# Fitting a nanobody to an Aeromonas ANR regulator

The target is an ANR family transcriptional regulator from Aeromonas. The site lies along its helices, where aromatic, polar and charged side chains sit close together. Every structure and outcome here is a prediction, with no measured affinity behind it.

Target sequence: MSIQNIKFNGERPNGYQALASRAAEFERQGLYTQASDMWAVAHTAAKNSQNKHWAQCRIDYCVMALQRNWKVAA

Starting nanobody: DVQLVESGGGLVQPGGSLRLSCAASGFTIYAAIMGWFRQAPGKEREFIGTISVRGGNTWYAVSEKGRFTISRDNSKNTLYLQMNSLRPEDTAVYYCARSRPGTPEPEFDYWGQGTLVTVSS

A model of the two together, with the target as the first chain:
């Protein structure tokens, strides 16, 4: 039983919600490369189409932020 | 300041079409994930669909697939909802909204005041 390696509040450790929450945190910090990478992991973990689509939307957002050099903007 | 103003609502017959507009100010619409919602009388606000940044990937709630199309005109900083084959159950106030960055689920932090669509014979 080794599922306690990762701290996620009440969620499955590697489920969509836990991964997406971590990705969202990177995104809020402006860490768009890390956010994009984590959203890609969340995308793979998503089991329903709404979550898969949302994760893809966030990947696209993070890529645009990097492309536009938003390190100084919201 | 961020503002969203919906327009284009009105009375339309069943089977008709209507295009709603959402004029945005205070931000660049193509650089935000935008959504359309509606609220029928006595019901909770219902998610219709989203359009992603730049390239405009769209997603629609299953119940609306094939009848509604989300698009935008970046030169006018305006989001659109094209509604076809309208039915009485589409009667609602329609809202556009801007996504909140960095959320694990769809969350929207700025809303317009809405535009009323009435589908009635």
């Amino acid at each position: 039983m080794s599922i306690q390696n990762i701290k996620f509040n009440g969620e499955r450790p590697n489920g969509y919600q836990a991964l997406a929450s971590r990705a969202a945190e990177f995104e809020r910090q402006g860490l768009y490369t890390q956010a994009s990478d984590m959203w890609a992991v969340a995308h793979t973990a998503a089991k329903n189409s709404q979550n898969k689509h949302w994760a893809q939307c966030r990947i696209d957002y993070c890529v645009m932020a990097l492309q536009r050099n938003w390190k100084v903007a919201a | 300041d961020v503002q969203l103003v919906e327009s284009g609502g009105g009375l339309v017959q069943p089977g008709g079409s209507l295009r709603l507009s959402c004029a945005a100010s205070g931000f660049t619409i193509y650089a935000a994930i935008m959504g359309w919602f509606r609220q029928a009388p006595g019901k909770e606000r219902e998610f219709i669909g989203t359009i992603s940044v730049r390239g405009g990937n769209t997603w629609y709630a299953v119940s609306e697939k094939g009848r509604f199309t989300i698009s935008r005109d970046n030169s006018k900083n305006t989001l659109y909802l094209q509604m076809n084959s309208l039915r009485p159950e589409d009667t609602a106030v329609y809202y556009c909204a801007r996504s909140r960055p960095g959320t694990p689920e769809p969350e929207f932090d700025y809303w317009g005041q809405g535009t009323l669509v009435t589908v009635s014979s």

The starting design is the first baseline, meaning the best design so far. Its CDR1 loop rests against target Trp54, Cys57, Arg58, Met64 and Trp70. CDR2 follows the target from Gln50 to Met64, hydrogen bonding to His53 and Asp60, while CDR3 makes backbone hydrogen bonds with target Tyr16, Glu27, Arg28 and Trp54. All swaps are in the binder, and both chains are numbered sequentially.

## Swaps to Ala53, Arg57 and Ser105

With alanine in place of Val53, arginine in place of Asn57 and serine in place of Glu105, the variant ranks worse. Val53 nestles against target Asp60, Tyr61 and Met64, and alanine may be too small to do so. No reliable pose emerges, and the three effects cannot be separated.

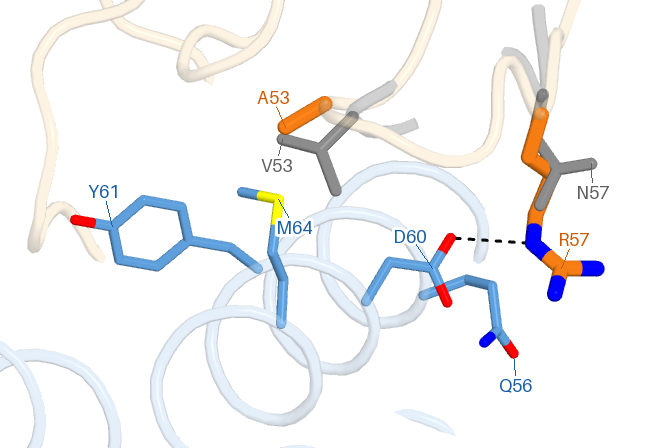
Alanine in place of Val53 and arginine in place of Asn57 near target Asp60 and Tyr61, with old side chains gray, new ones orange and target residues blue. In every panel, a dashed line is a polar contact in that particular model; only those that persist from model to model count as bonds in the text.

## Swaps to Thr102 and Ala106

Threonine in place of Gly102, with alanine in place of Pro106, comes out behind in the prediction. Gly102 makes backbone hydrogen bonds to target Glu27 and Arg28, and Pro106 lies against target Trp54. Either contact could suffer, but the new arrangement is uncertain.

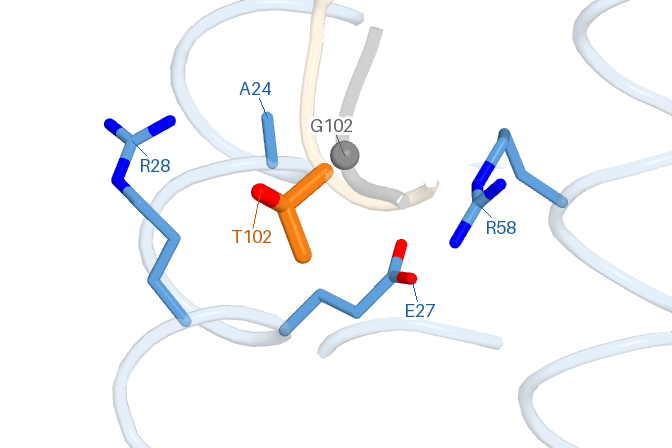
Threonine in place of Gly102, beside target Glu27 and Arg28.

## Swaps to Leu59 and Asp105

Predicted affinity is lower with leucine in place of Trp59 and aspartate in place of Glu105. The broad indole of Trp59 covers target Gln50 and His53. Leucine probably covers less, though the variant cannot be placed with confidence.

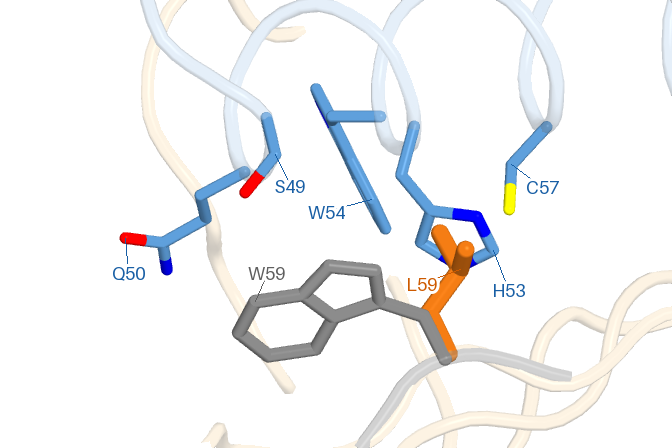
Leucine in place of Trp59, overlaid on the baseline pose near target Gln50 and His53.

## Swaps to Phe100, Thr101 and Leu103

Phenylalanine in place of Arg100, threonine in place of Pro101 and leucine in place of Thr103 are together computed to be unfavorable. Pro101 leans on target Tyr61, and Thr103 has a backbone hydrogen bond to target Trp54. The swaps may reshape CDR3, but there is no dependable structure to confirm it.

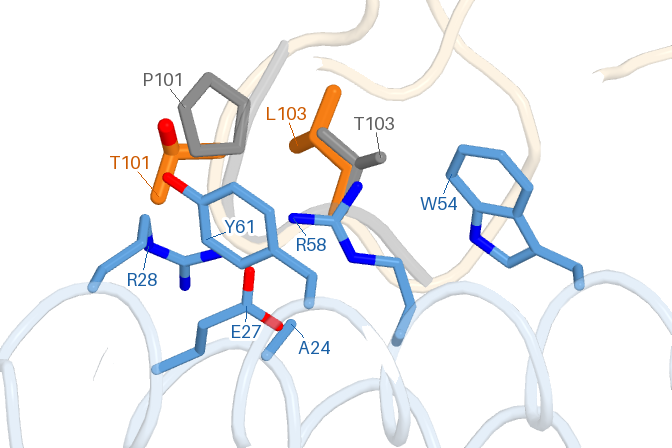
Threonine in place of Pro101 and leucine in place of Thr103, near target Trp54 and Tyr61.

## Swap to Thr59

Threonine in place of Trp59 is inferior by the score. Although the new pose is unresolved, this lone swap suggests that a small polar side chain cannot replace the ring against target Gln50 and His53.

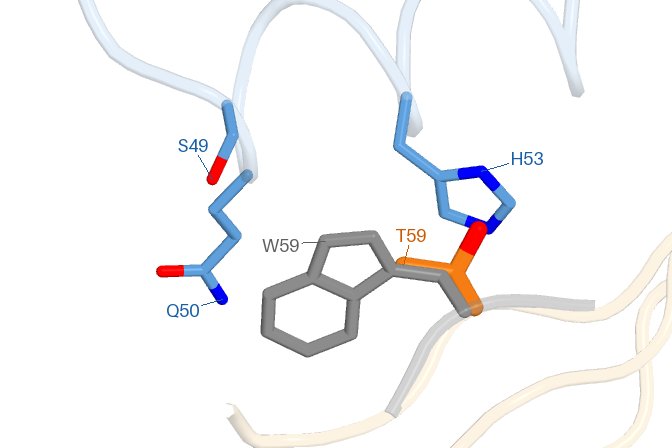
Threonine in place of Trp59, set on the baseline pose beside target Ser49, Gln50 and His53.

## Swap to Asn106

Asparagine in place of Pro106 ranks worse. Proline both restrains the backbone and offers target Trp54 a nonpolar ring. Asparagine plausibly gives up both benefits, though its contacts cannot be assigned.

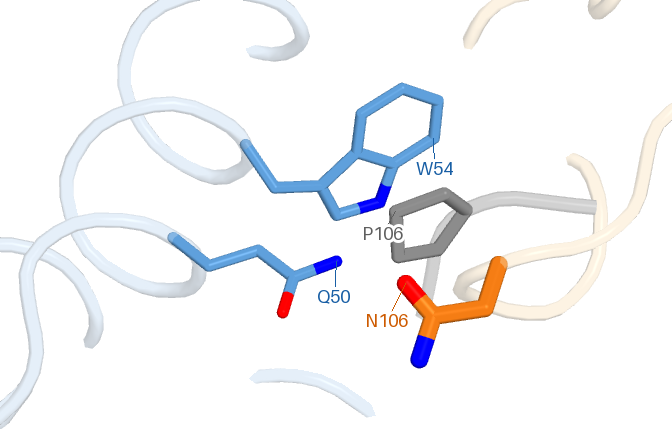
Asparagine in place of Pro106, superimposed on the baseline pose near target Gln50 and Trp54.

## Swaps to Pro99 and Thr100

The variant with proline in place of Ser99 and threonine in place of Arg100 falls behind in the prediction. Both original residues only graze target Arg58, and Ser99 also brushes target Trp54. These light contacts do not explain the loss, and the variant has no convincing pose.

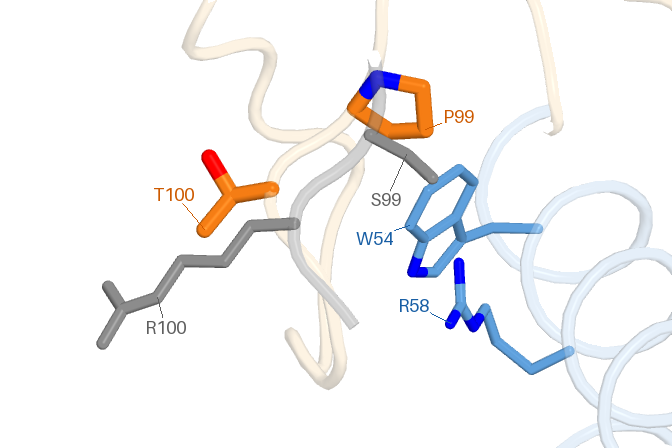
Proline in place of Ser99 and threonine in place of Arg100, near target Trp54 and Arg58.

## Swaps to Leu29, Ser57 and Asp105

Leucine in place of Ile29, serine in place of Asn57 and aspartate in place of Glu105 leave the ranking about level. Position 29 still lacks a steady contact, and position 57 still only skims target His53 and Asp60. Asp105 gains a hydrogen bond to target Gln17, perhaps offset by binder Ile33 losing its packing against target Trp54. The starting design remains the baseline.

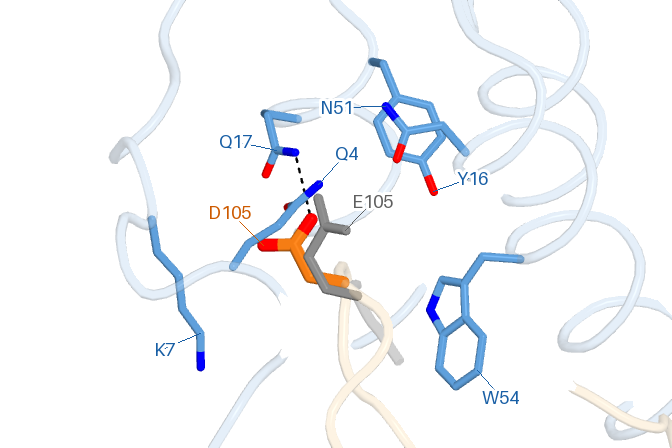
Aspartate in place of Glu105, near target Gln17, Asn51 and Trp54.

## Swap to Arg57

Arginine in place of Asn57, on its own, is superior by the score. Where asparagine scarcely reaches target His53 and Asp60, arginine lies along target Gln56 and forms a salt bridge with Asp60. Its length and positive charge appear to outweigh the lost packing of binder Ile33 against target Trp54.

This variant becomes the baseline. The earlier setback involving Arg57 therefore probably arose from Ala53, Ser105 or the combination.

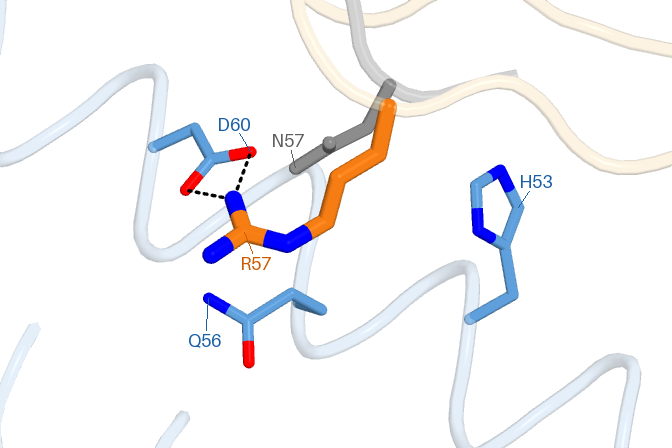
Arginine in place of Asn57, beside target His53, Gln56 and Asp60.

## Swaps to Ser54 and Gly104

With serine in place of Arg54 and glycine in place of Pro104, predicted affinity is far lower. Arg54 contacts target Met64 and hydrogen bonds to target Gln67. Pro104 sits against target Ala20, with a backbone hydrogen bond to target Tyr16. The variant's placement is uncertain, but trimming both side chains likely weakens two loops at once.

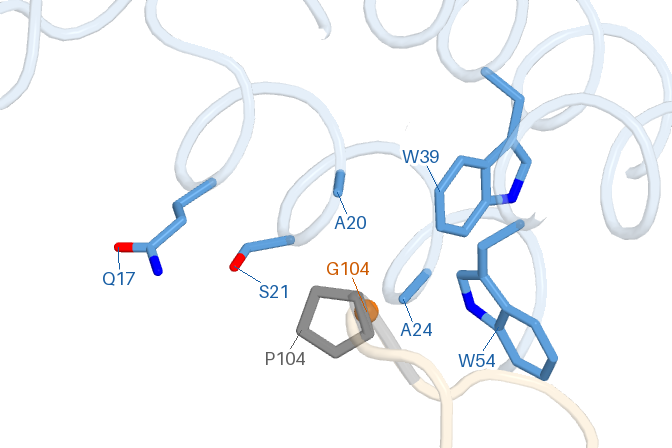
Glycine in place of Pro104, near target Gln17, Ala20 and Trp54.

## Swaps to Ile57 and Ala106

Isoleucine in place of Arg57, with alanine in place of Pro106, ranks far worse. Isoleucine cannot form the salt bridge to target Asp60, and alanine offers target Trp54 less surface. Both losses may contribute, although no trustworthy pose results.

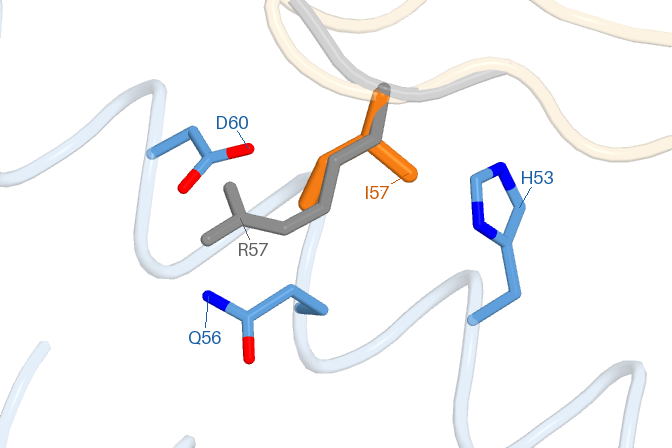
Isoleucine in place of Arg57, overlaid on the baseline pose near target Gln56 and Asp60.

## Swaps to Gln50 and Thr59

Glutamine in place of Thr50 and threonine in place of Trp59 are jointly computed to be strongly unfavorable. Both original residues engage target His53, one by a hydrogen bond and the other by packing. The new geometry is unclear, but the pair may loosen both holds on that histidine.

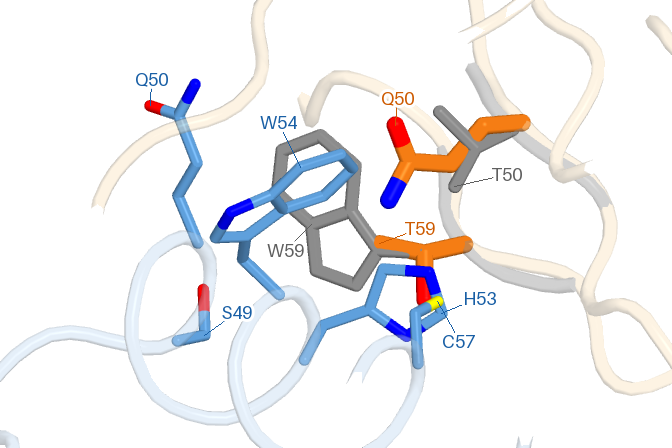
Glutamine in place of Thr50 and threonine in place of Trp59, set on the baseline pose near target Gln50 and His53.

## Swaps to Val33 and Arg55

Valine in place of Ile33, with arginine in place of Gly55, comes out ahead in the prediction. Valine keeps the contact with target Cys57 and gives up the one with target Arg58. Position 55 has no steady partner before or after, so the contacts leave the gain unexplained. Both swaps join the baseline.

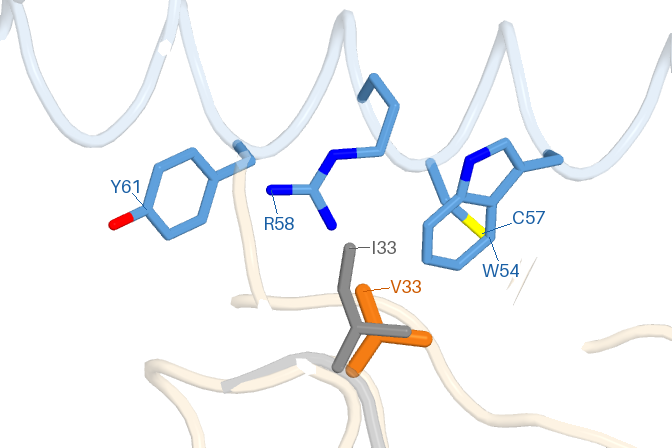
Valine in place of Ile33, beside target Trp54, Cys57 and Arg58.

## Swap to Glu57

Predicted affinity drops with glutamate in place of Arg57. The salt bridge gives way to a negative charge close to target Asp60, and binder Arg54 loses its packing against target Met64. Repulsion is a likely cause, consistent with arginine's advantage over neutral asparagine.

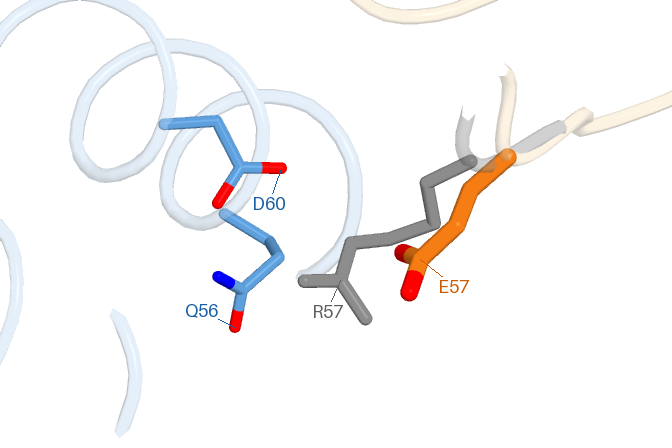
Glutamate in place of Arg57, beside target Gln56 and Asp60.

## Swaps to Ala33 and Val103

Alanine in place of Val33, with valine in place of Thr103, is far inferior by the score. Alanine may fall short of target Cys57. Valine resembles threonine in shape but lacks its hydroxyl, which might help position the loop for the backbone hydrogen bond to target Trp54. Without a reliable pose, both readings are tentative.

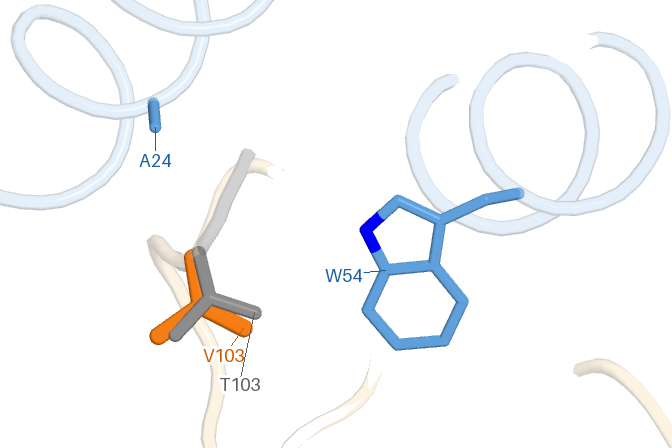
Valine in place of Thr103, near target Ala24 and Trp54.

## Swaps to Ile31, Lys100 and Phe102

With isoleucine in place of Ala31, lysine in place of Arg100 and phenylalanine in place of Gly102, the variant ranks better. Position 31 shifts from target Met64 to Trp70, and position 100 still just brushes target Trp54. Phe102 packs against target Glu27 and Arg28, where glycine made backbone hydrogen bonds, and the methylene groups of those charged residues may suit a ring.

Binder Pro104, Glu105 and Pro106 gain packing against target Gln17, Asn51 and Gln50 respectively, while binder Pro101 loses it against target Tyr61. CDR3 seems to settle differently, but no single swap can take the credit. All three are carried forward.

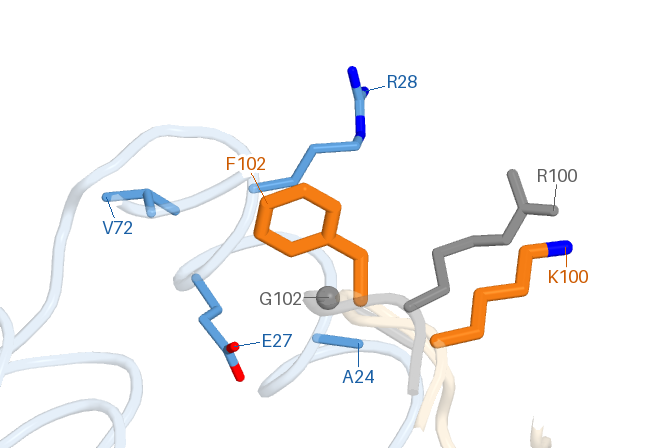
Phenylalanine in place of Gly102 and lysine in place of Arg100, with target Ala24, Glu27, Arg28 and Val72.

## Swap to Arg53

Arginine in place of Val53 comes out far behind in the prediction. Valine fits against target Asp60, Tyr61 and Met64, where a long charged chain may lack room despite the nearby acid. The variant's pose is too uncertain to tell.

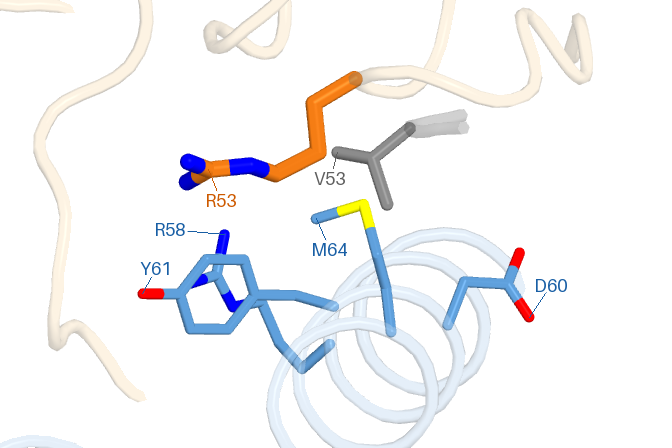
Arginine in place of Val53, near target Asp60, Tyr61 and Met64.

## Swaps to Arg30, Gly52 and Glu106

Arginine in place of Tyr30, glycine in place of Ser52 and glutamate in place of Pro106 give much lower predicted affinity. In the baseline, Tyr30 grazes target Met64, Ser52 hydrogen bonds to target Asp60, and Pro106 rests on target Gln50 and Trp54. The new contacts are unknown, but losing proline is a plausible cause, given the result with asparagine there.

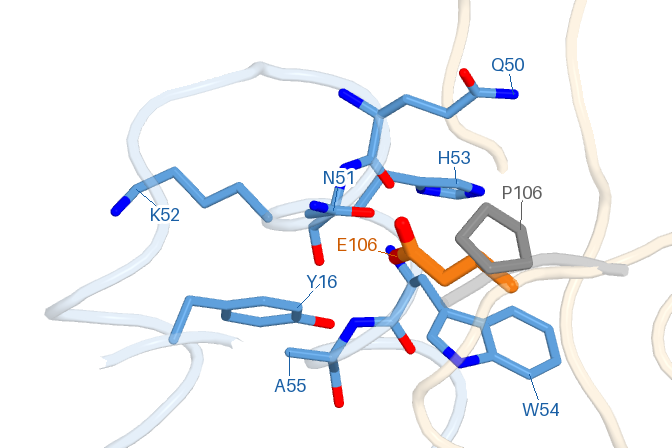
Glutamate in place of Pro106, superimposed on the baseline pose near target Gln50 and Trp54.

## Swap to Gly52

Taken alone, glycine in place of Ser52 is computed to be favorable. It surrenders serine's hydrogen bond and packing with target Asp60 and only lightly meets target His53 and Cys57. Elsewhere, binder Trp59 gains a hydrogen bond to target Ser49, and binder Glu105 gains one to target Asn51.

Removing the side chain may let the interface seat better. The swap is kept, and it points to Arg30, Glu106 or the combination as the source of the preceding loss.

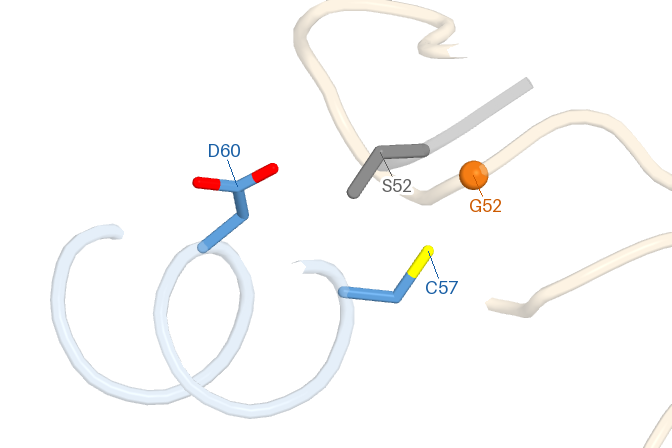
Glycine in place of Ser52, near target Cys57 and Asp60.

## The resulting design

The last variant is the best overall. It ranks far better than the start, with moderate confidence in its predicted interface, and carries Ile31, Val33, Gly52, Arg55, Arg57, Lys100 and Phe102.

Final sequence: DVQLVESGGGLVQPGGSLRLSCAASGFTIYIAVMGWFRQAPGKEREFIGTIGVRRGRTWYAVSEKGRFTISRDNSKNTLYLQMNSLRPEDTAVYYCARSKPFTPEPEFDYWGQGTLVTVSS

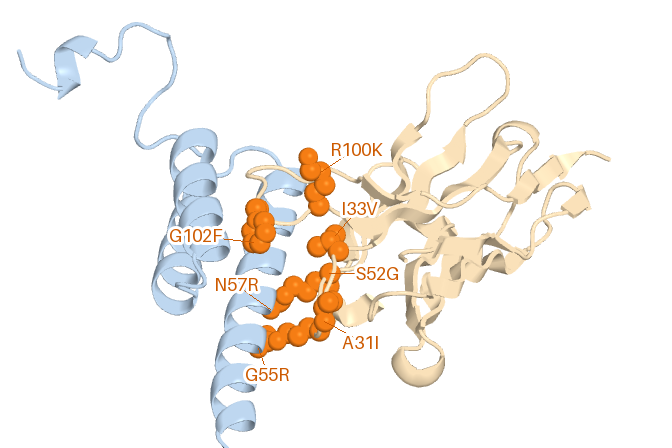
The final complex, with the target pale blue, the binder pale orange and side chains that differ from the start as orange spheres.

## What this target wants from a binder

In CDR2, the predictions favor a long positive side chain at binder position 57 to meet target Asp60, a compact hydrophobic valine at 53 against target Asp60 and Tyr61, and a broad aromatic ring at 59 over target Ser49, Gln50 and His53. They also prefer glycine to serine at 52. Single swaps support all four choices. Binder Thr50 and Arg54 add hydrogen bonds to target His53 and Gln67, though neither is tested alone.

In CDR3, they favor keeping Pro106 against target Trp54. Evidence from combined swaps also supports binder Thr103 and Pro104, which make backbone hydrogen bonds to that tryptophan, and Phe102 against target Glu27 and Arg28. In CDR1, the best design sets aliphatic Ile31 against target Met64, and Val33 against target Trp54 and Cys57.

The predictions disfavor a negative charge at binder position 57, arginine at 53 and smaller side chains at 59, along with every tested variant that replaces Pro106.